Mutating an antibody Fv against the bacterial toxin RelE

The target was the bacterial addiction module toxin RelE: MQRRGELLPRARKDLEALPLSIQDQIIAKIELLRDFPELGPAMVDAFQGYRAILAAKNSYRVVYRILADDLVEVAYIRQCARQTRLRLVRGKE

The starting Fv, numbered sequentially along each chain, was: VH: QVQLVQSGAEVKKPGASVKVSCKAFGYTFTKYYIHWVRQAPGQGLEWVGWIYPRYELINYAQKFQGRVTMTRDTSISTAYMELSRLRSDDTAVYYCARIKRGRYYFDIWGQGTMVTVSS VL: DIQMTQSPSSVSASVGDRVTIACRASESVSNYFNWYQQRPGKAPQLLIYAASSLQSGVPSRFSGSGSGTDFTLTINSLQPEDFATYYCQQLYYNPLTFGGGTKLEIK

Here is the predicted structure of the unmutated complex.
């Protein structure tokens, strides 16, 4: 049974700034989170309680959390810097 | 059959608003983007914006930002486009068209809705 | 915004002729590029997607080529039903944009 998915205003704005093909790939990954909400590893420190997953050929990081009522809430989407991909790349996808 | 069926023609005065509906048949409404494209008489095609019904995610062409509102009702598989503060140069046929998530083309178009704005 | 420049704006041709329509994007759109046919009084219909892939039900006399910025629609051996207006379209970046159209008229 799929969970509900919601996009916070920041996440919607982040998506609106992206090419359609990239938006579509990110939406596809968000759909996976409705079935597999723990797919993204947990974040630490200031982002405790959040999870992140890579999308669009590891070029974007989708930051989300799992809330009560089986809700997956996407908080924001950030482009990975070439070097910053090290935190989430290759073994955490 | 798979189709998009739009509401009927409308005649409006400058300054009014119009709300056009687009009802989907024969497919899973929430798996497709709905785009709105208009065509003034004798002119080409102009993209207005899109909605992704599952999340009500929207994107408007900058030209229409502030005057257009796109919504949907997933219980009746219907998308809506409302255009406010109408001007005579908003006179056009307004089409809805779909793009399947993961694809990048308009495979099905609605029949079009003529909106005429006249004094 | 990506501008789509379509040429010619109109062409007059006879049944059986070969016609080529060009479309140029102001920036690369990769293969996120389509061709549509619009008959008078009707909604546009998809002909070619991804620059060169023929939509189901479209006759093989239609073909598309190109990538990046320069694209071509070719119609071999024109038929009476091919007299219509043709639009190119990119969907690589928002706003989605169309070419100005090419009206294909019977000579």
């Amino acid at each position: 049974m799929q969970r509900r998915g919601e996009l916070l205003p920041r996440a919607r704005k982040d998506l609106e700034a992206l090419p359609l093909s990239i938006q579509d790939q990110i939406i596809a990954k968000i759909e996976l989170l409705r079935d597999f909400p723990e797919l993204g590893p947990a974040m630490v420190d200031a982002f405790q309680g959040y999870r992140a997953i890579l999308a669009a050929k590891n070029s974007y990081r989708v930051v989300y959390r799992i809330l009560a009522d089986d809700l997956v809430e996407v908080a924001y989407i950030r482009q990975c810097a070439r070097q910053t991909r090290l935190r989430l790349v290759r073994g955490k996808e | 059959q798979v189709q998009l069926v739009q509401s009927g023609a409308e005649v409006k005065k400058p300054g009014a608003s119009v709300k056009v509906s687009c009802k989907a048949f024969g497919y899973t409404f929430t798996k497709y983007y709905i785009h709105w494209v208009r065509q003034a008489p004798g002119q080409g095609l102009e993209w207005v914006g899109w909605i992704y019904p599952r999340y009500e995610l929207i994107n408007y062409a900058q030209k229409f930002q502030g005057r257009v509102t796109m919504t949907r009702d997933t219980s009746i598989s219907t998308a809506y486009m409302e255009l406010s503060r109408l001007r005579s140069d908003d006179t056009a046929v307004y089409y809805c068209a779909r793009i399947k998530r993961g694809r990048y083309y308009f495979d099905i178009w609605g029949q079009g809705t003529m909106v005429t704005v006249s004094s | 915004d990506i501008q789509m420049t379509q040429s010619p704006s109109s062409v007059s041709a006879s049944v059986g002729d070969r016609v080529t329509i060009a479309c140029r994007a102001s920036e690369s759109v990769s293969n996120y590029f389509n061709w549509y046919q619009q008959r008078p009084g009707k909604a546009p219909q998809l002909l070619i997607y991804a620059a060169s892939s023929l939509q189901s039900g479209v006759p093989s006399r239609f073909s598309g080529s190109g990538s990046g910025t320069d694209f071509t629609l070719t119609i071999n051996s024109l038929q009476p039903e091919d007299f219509a207006t043709y639009y190119c379209q990119q969907l690589y970046y928002n706003p989605l944009t169309f070419g100005g159209g090419t009206k294909l008229e019977i000579k």

The structures and binding effects described here may be plausible, but all were computed and none was measured.

The first variant combined heavy G102→D with light Y93→I and was expected to leave affinity about the same. Neither it nor the starting Fv could be placed reliably on the target, so there were no contacts to compare. The starting Fv remained the template, meaning the best design so far and the one on which the next variant was built.

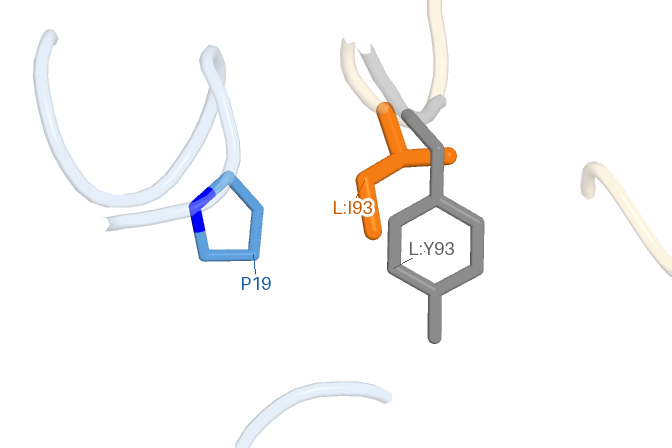
Light Y93→I near target P19, with the old binder laid onto the new pose, the old side chain in gray, the new one in orange and the target in blue. Each close-up shows one of several predicted models, with close polar atoms joined by dashes; some don't hold up in repeat predictions, and the text doesn't count them.

Heavy Y33→F with heavy G102→R was expected to reduce affinity. The first mutation removed a hydroxyl from CDR-H1, and the second put a long, positive side chain in place of a flexible CDR-H3 glycine. The binding mode was still uncertain, so contacts could not explain the loss.

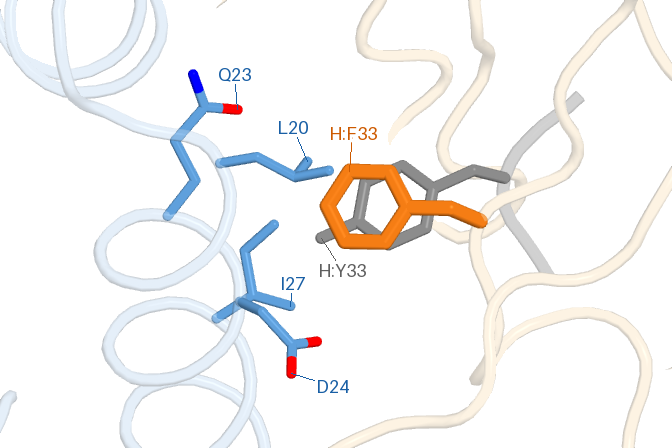
Heavy Y33→F beside target L20, Q23, D24 and I27.

Next came light Y92→A and light Y93→D in CDR-L3, a pair expected to enhance affinity. The Fv now took up a well-defined position, although light A92 made no lasting contact and light D93 only grazed target P19. Removing the bulky rings may have let the neighboring loops settle against the target. This variant became the template.

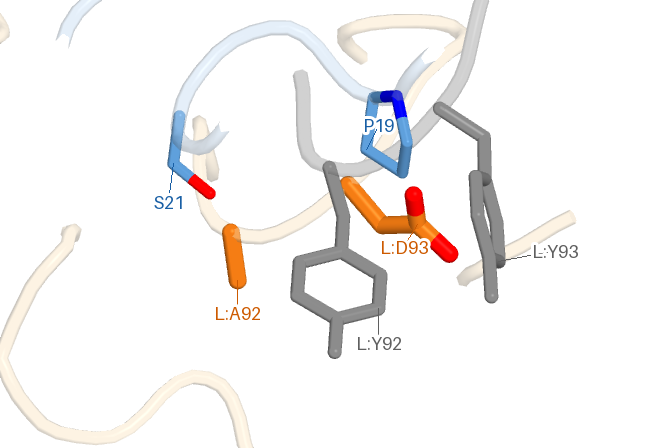
Light Y92→A and Y93→D with target P19 and S21.

On that background, heavy R54→K plus heavy R101→F was expected to reduce affinity. Heavy R54, in CDR-H2, had formed a salt bridge with target E31 while lying against the like-charged target R34. Heavy R101, in CDR-H3, had held target D24 through a salt bridge and a hydrogen bond to its backbone, and had rested on target I27 and A28. The variant could not be placed with confidence, perhaps because this charge pairing was disturbed, and it was dropped.

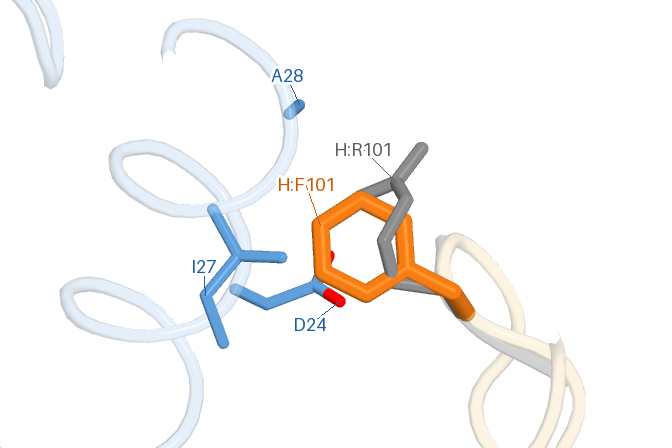
Heavy R101→F near target D24, I27 and A28, with the variant laid onto the earlier design's pose.

Heavy Y33→V together with heavy Y104→H was expected to reduce affinity sharply. Both tyrosines had hydrogen-bonded to target D24, and heavy Y33 had also packed against target D24 and I27. No reliable binding mode remained. Valine has neither the reach nor the hydroxyl of tyrosine, which made it a plausible cause, though the mutations were not tested separately.

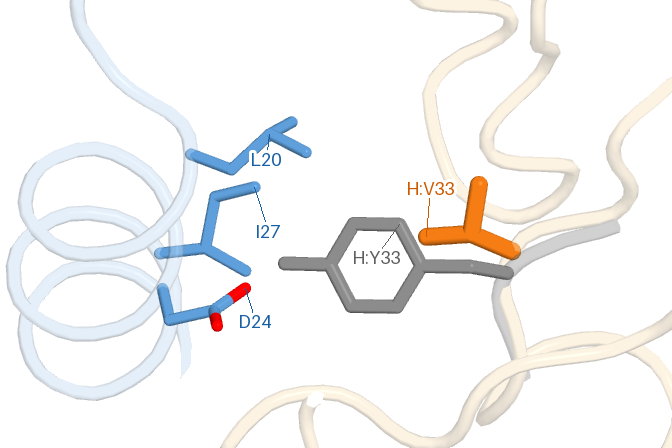
Heavy Y33→V with target L20, D24 and I27.

With heavy I58→K in CDR-H2 and heavy I99→N in CDR-H3, the expectation was enhanced affinity. Heavy I58 had only brushed target E16, whereas the lysine hydrogen-bonded to it through the main chain. Heavy N99 lightly touched target L20, where the isoleucine had made no steady contact.

The surroundings shifted too. Heavy Y33 left target I27 to pack against and hydrogen-bond with target Q23, heavy L57 moved from target I27 to L7, and heavy Y55 lost its contact with target G5. The benefit may have come from this reseating as much as from either new side chain. Both mutations were carried forward.

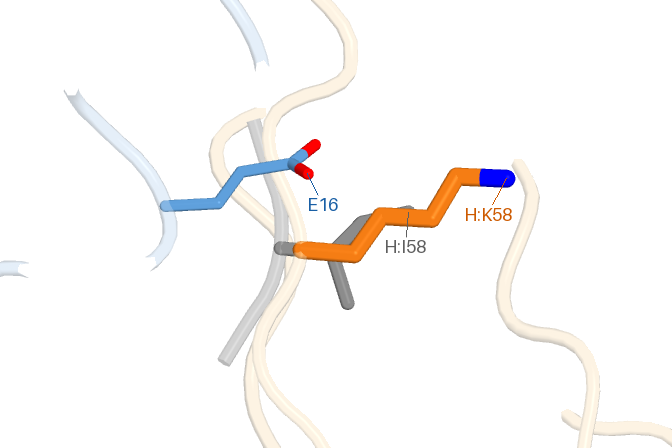
Heavy I58→K next to target E16.

Heavy Y55→K and heavy N59→K, both in CDR-H2, were expected to reduce affinity greatly. Heavy Y55 had lain against target L7, hydrogen-bonded to target E31 and made a backbone hydrogen bond with target R12, while heavy N59 had bonded to the backbone of target E16. The variant had no dependable pose. Besides losing the ring and the amide, it may have suffered from extra positive charge near target R12 and R34.

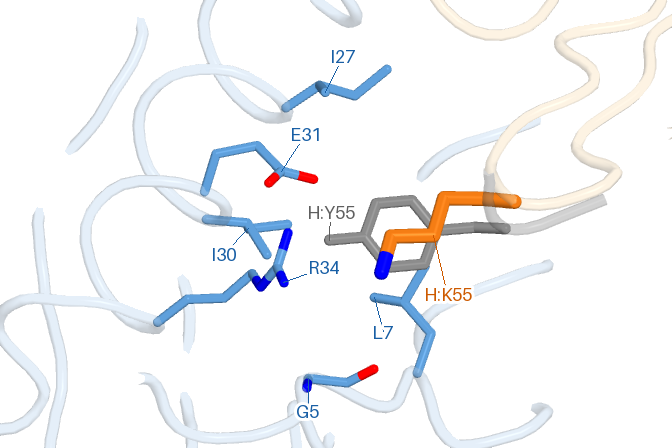
Heavy Y55→K among target G5, L7, I27, I30, E31 and R34.

For heavy R54→W with heavy Y104→K, reduced affinity was expected. The tryptophan replaced a like-charge encounter with target R34 by packing against it, which looked reasonable in isolation. However, heavy Y104 had packed against target S21 and D24 and hydrogen-bonded to the latter, while the lysine merely skimmed that patch. Heavy Y33 also lost its hold on target Q23. A positive charge near target D24 was apparently no substitute for a well-placed ring.

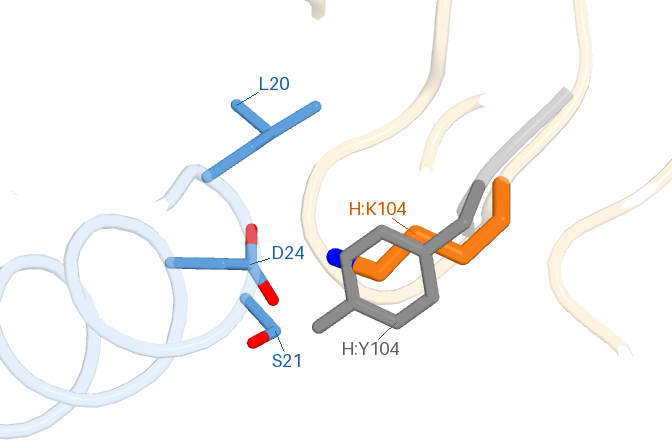
Heavy Y104→K beside target L20, S21 and D24.

In the light chain, Y32→W plus L96→D was expected to reduce affinity severely. Light Y32, in CDR-L1, had rested on target S21, and light L96, in CDR-L3, on target L20. Afterward the Fv could no longer be positioned reliably. Burying a carboxylate against a leucine is costly, so the aspartate was a likely culprit, but the larger tryptophan could also have contributed.

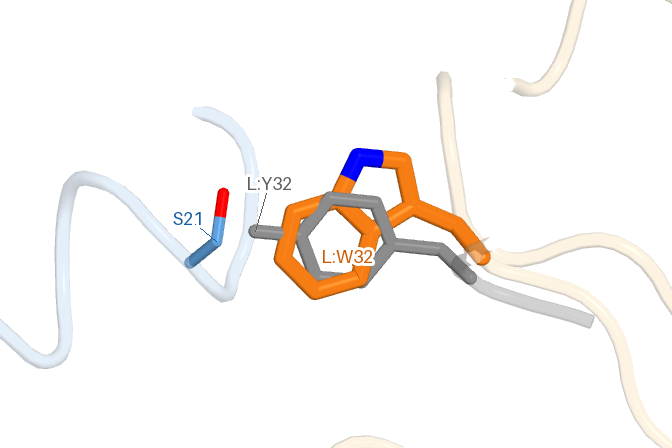
Light Y32→W near target S21, with the variant laid onto the earlier design's pose.

Heavy R103→K and light N94→L were together expected to reduce affinity. Heavy R103 had made only glancing contact with target D24, and the lysine kept none. In CDR-L3, light L94 traded the asparagine's hydrogen bond to the backbone of target L18 for packing against target L20. Heavy Y33 again lost its bond to target Q23. New packing appeared around target I27 and E31, but it seemingly did not repay the lost polar contacts.

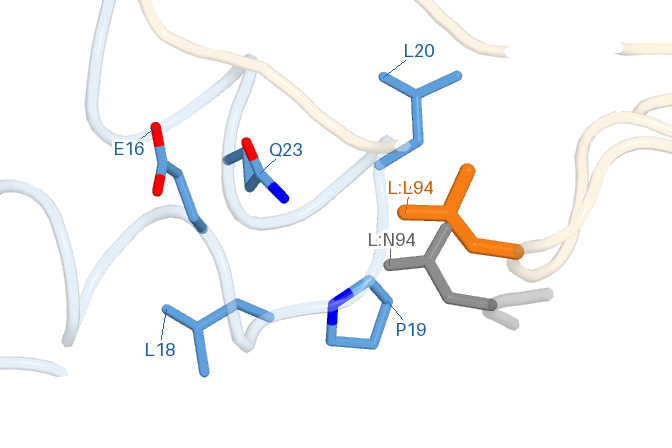
Light N94→L with target E16, L18, P19, L20 and Q23.

Pairing heavy Y52→I with heavy Y55→K gave a large expected reduction in affinity. Heavy Y52 had covered target I27, and heavy Y55 had spanned target L7, R12 and E31. Without these CDR-H2 rings, no convincing pose emerged. Lysine at heavy 55 had now appeared in two steep losses, suggesting a poor fit, although it had a partner mutation each time.

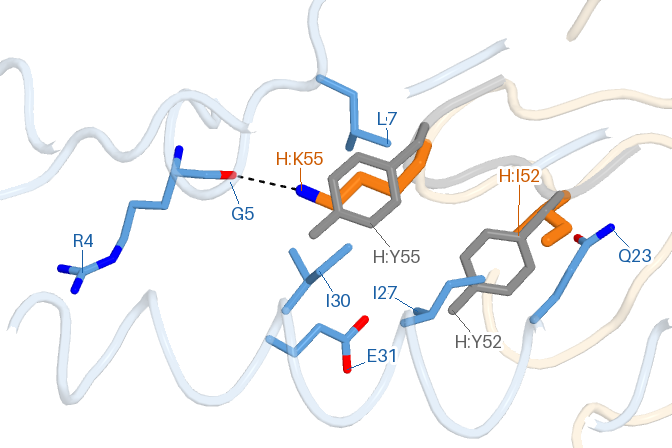
Heavy Y52→I and Y55→K with target residues including L7, Q23, I27 and E31.

Heavy R54→E with heavy Y55→E was expected to make little difference to affinity. Heavy E54 escaped the repulsion from target R34 but met a like charge in target E31. Heavy E55 gave up the tyrosine's contacts with target L7 and E31, kept the backbone bond to target R12, and formed a salt bridge with target R34. Heavy R101 also gained a salt bridge with target E31. Gains and losses seemed to cancel, and the template stayed as it was.

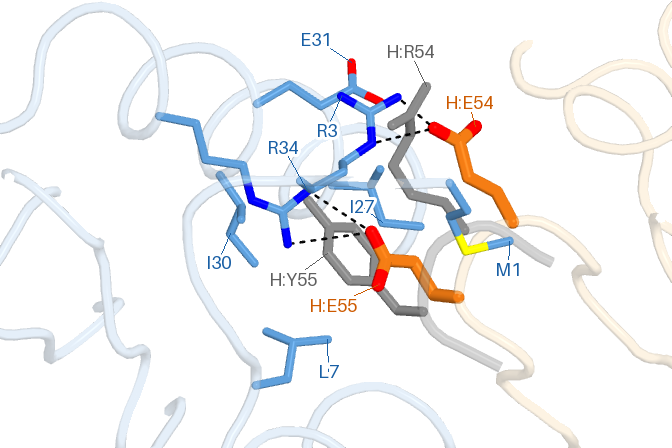
Heavy R54→E and Y55→E with target residues including L7, I27, E31 and R34.

Heavy R54→K and heavy Y104→H were then combined, and the pair was expected to enhance affinity. Heavy K54 was still near target R34 but now packed against target E31. Heavy H104 no longer packed against target D24, yet kept the hydrogen bond to it and the contact with target S21. Heavy E56 added a backbone bond to target R12. This became the template. Each mutation had earlier been part of a losing pair, so those losses may have reflected the partner or the background.

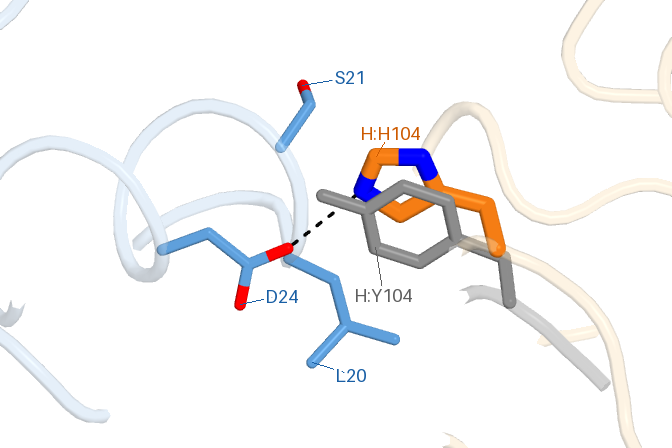
Heavy Y104→H beside target L20, S21 and D24.

From heavy Y55→D plus heavy R101→Q, a steep reduction in affinity was expected. The mutations removed the tyrosine that had reached target L7 and E31 and the arginine that had lain across target D24, I27 and A28, and the pose became uncertain. Glutamate had been tolerated at heavy 55, so negative charge alone was an unlikely explanation. Aspartate may have been too short, or glutamine may have covered the target helix poorly.

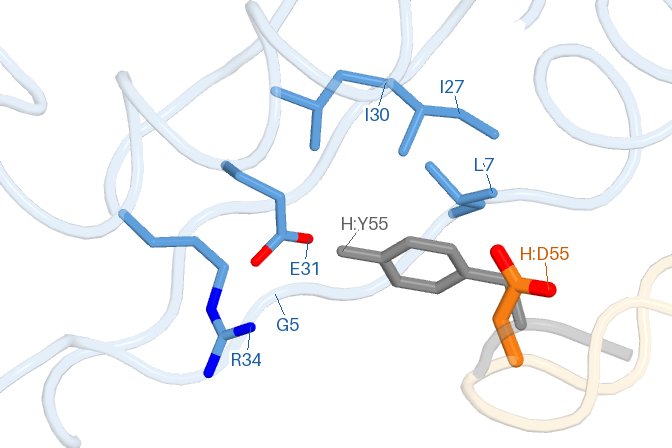
Heavy Y55→D near target L7, I27, E31 and R34, with the variant laid onto the earlier design's pose.

Heavy K54→R and heavy K58→I restored two starting residues and were expected to reduce affinity. The arginine lost the packing against target E31 while staying close to target R34, and heavy H104 lost its hydrogen bond to target D24. Heavy I58 kept the backbone bond to target E16, so that bond did not require lysine. The template retained both lysines.

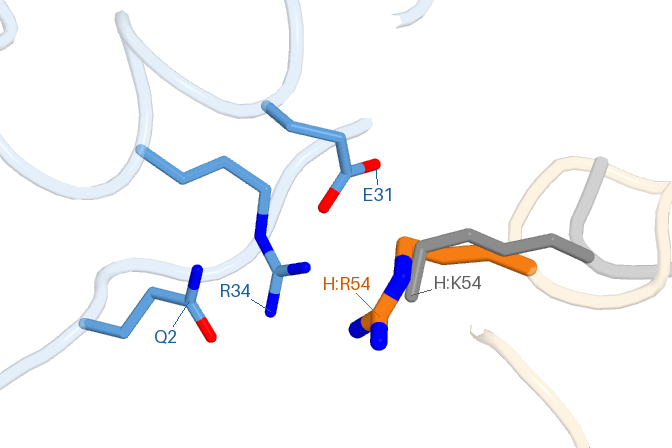
Heavy K54→R with target Q2, E31 and R34.

The variant with heavy Y52→L and heavy G102→L was expected to reduce affinity by a wide margin. Heavy L52 scarcely reached target I27, which the tyrosine had covered. Heavy L102 kept the glycine's backbone bond to target D24 and added packing there, but neighboring heavy R101 lost contacts with target D24 and A28 and paired with target E31 instead. The leucine may have displaced CDR-H3, compounding the loss of the ring in CDR-H2.

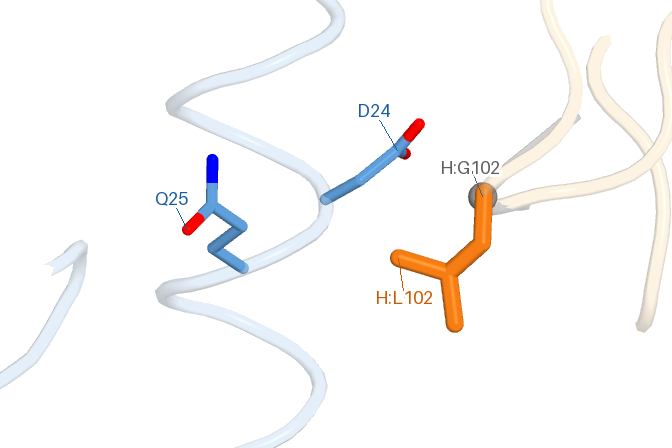
Heavy G102→L next to target D24 and Q25.

Heavy K58→T with light S53→N lowered the expected affinity. The threonine preserved the backbone bond to target E16, and light position 53, in CDR-L2, had no stable contact before or after. The only loss was the backbone bond between heavy E56 and target R12, so the contacts explained little here.

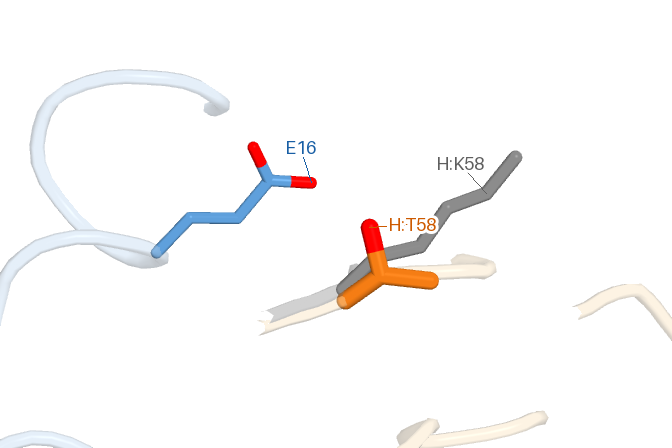
Heavy K58→T next to target E16.

Heavy R101→F combined with light Y32→E was expected to enhance affinity. The phenylalanine gave up the arginine's hydrogen bond to the backbone of target D24 but still covered target D24, I27 and A28, a partly nonpolar stretch of helix that plausibly suited a flat ring. Light E32 kept only a faint contact with target S21, and heavy H104 gained packing against target L20. Unlike in the earlier phenylalanine variant, the arginine being replaced had no salt bridge to target D24, which may have made it cheaper to lose. Both mutations were kept, and neither could be credited alone.

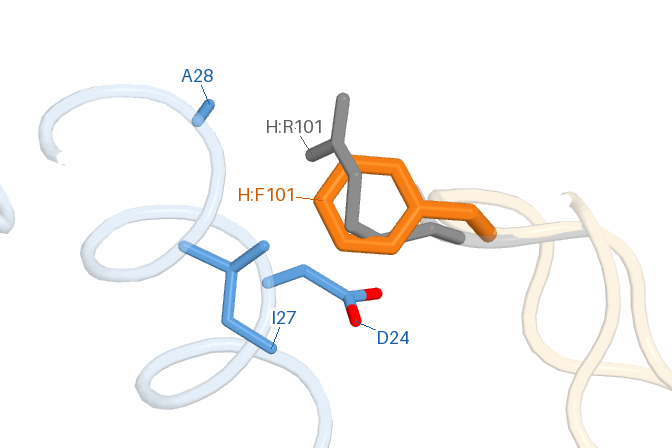
Heavy R101→F against target D24, I27 and A28.

That variant was the best overall, with a confidently modelled interface and an expected affinity far above that of the starting Fv. It carried heavy R54→K, I58→K, I99→N, R101→F and Y104→H, along with light Y32→E, Y92→A and Y93→D.

Its sequence was: VH: QVQLVQSGAEVKKPGASVKVSCKAFGYTFTKYYIHWVRQAPGQGLEWVGWIYPKYELKNYAQKFQGRVTMTRDTSISTAYMELSRLRSDDTAVYYCARNKFGRHYFDIWGQGTMVTVSS VL: DIQMTQSPSSVSASVGDRVTIACRASESVSNEFNWYQQRPGKAPQLLIYAASSLQSGVPSRFSGSGSGTDFTLTINSLQPEDFATYYCQQLADNPLTFGGGTKLEIK

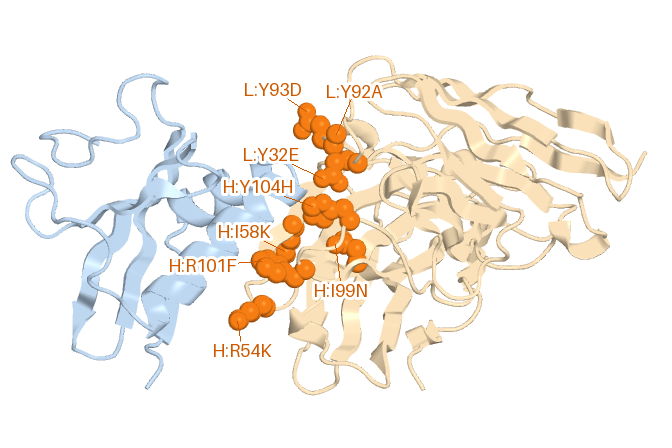
The final complex, with the target in pale blue, the binder in pale orange and the side chains that differ from the start as orange spheres.

Overall, the predictions favored a binder that surrounded target D24 with hydrogen-bond donors and covered the nonpolar surface beside it. The donors were heavy Y33, which also bonded to target Q23, heavy H104 and the backbone of heavy G102. Aromatic heavy Y52 and F101 covered target I27, while heavy Y33, W50 and H104 and light L96 enclosed target L20. Small residues at light 92 and 93 accompanied the arrival of a defined pose.

Around that core, the favored design had lysine at heavy 54, which ended in a salt bridge with target E31, and tyrosine at heavy 55, although glutamates at both positions were tolerated together. Heavy L57 packed against target R12, L15 and E16. Heavy K58 bonded to target E16 through its main chain, and asparagines at heavy 59 and light 94 bonded to the target backbone at E16 and L18.

The predictions disfavored variants that removed the rings at heavy 33 or 52, put lysine or aspartate at heavy 55, put lysine at heavy 104, added a large side chain at heavy 102, or placed an acid at light 96. Since every mutation came with a partner, these preferences for individual positions remained inferences.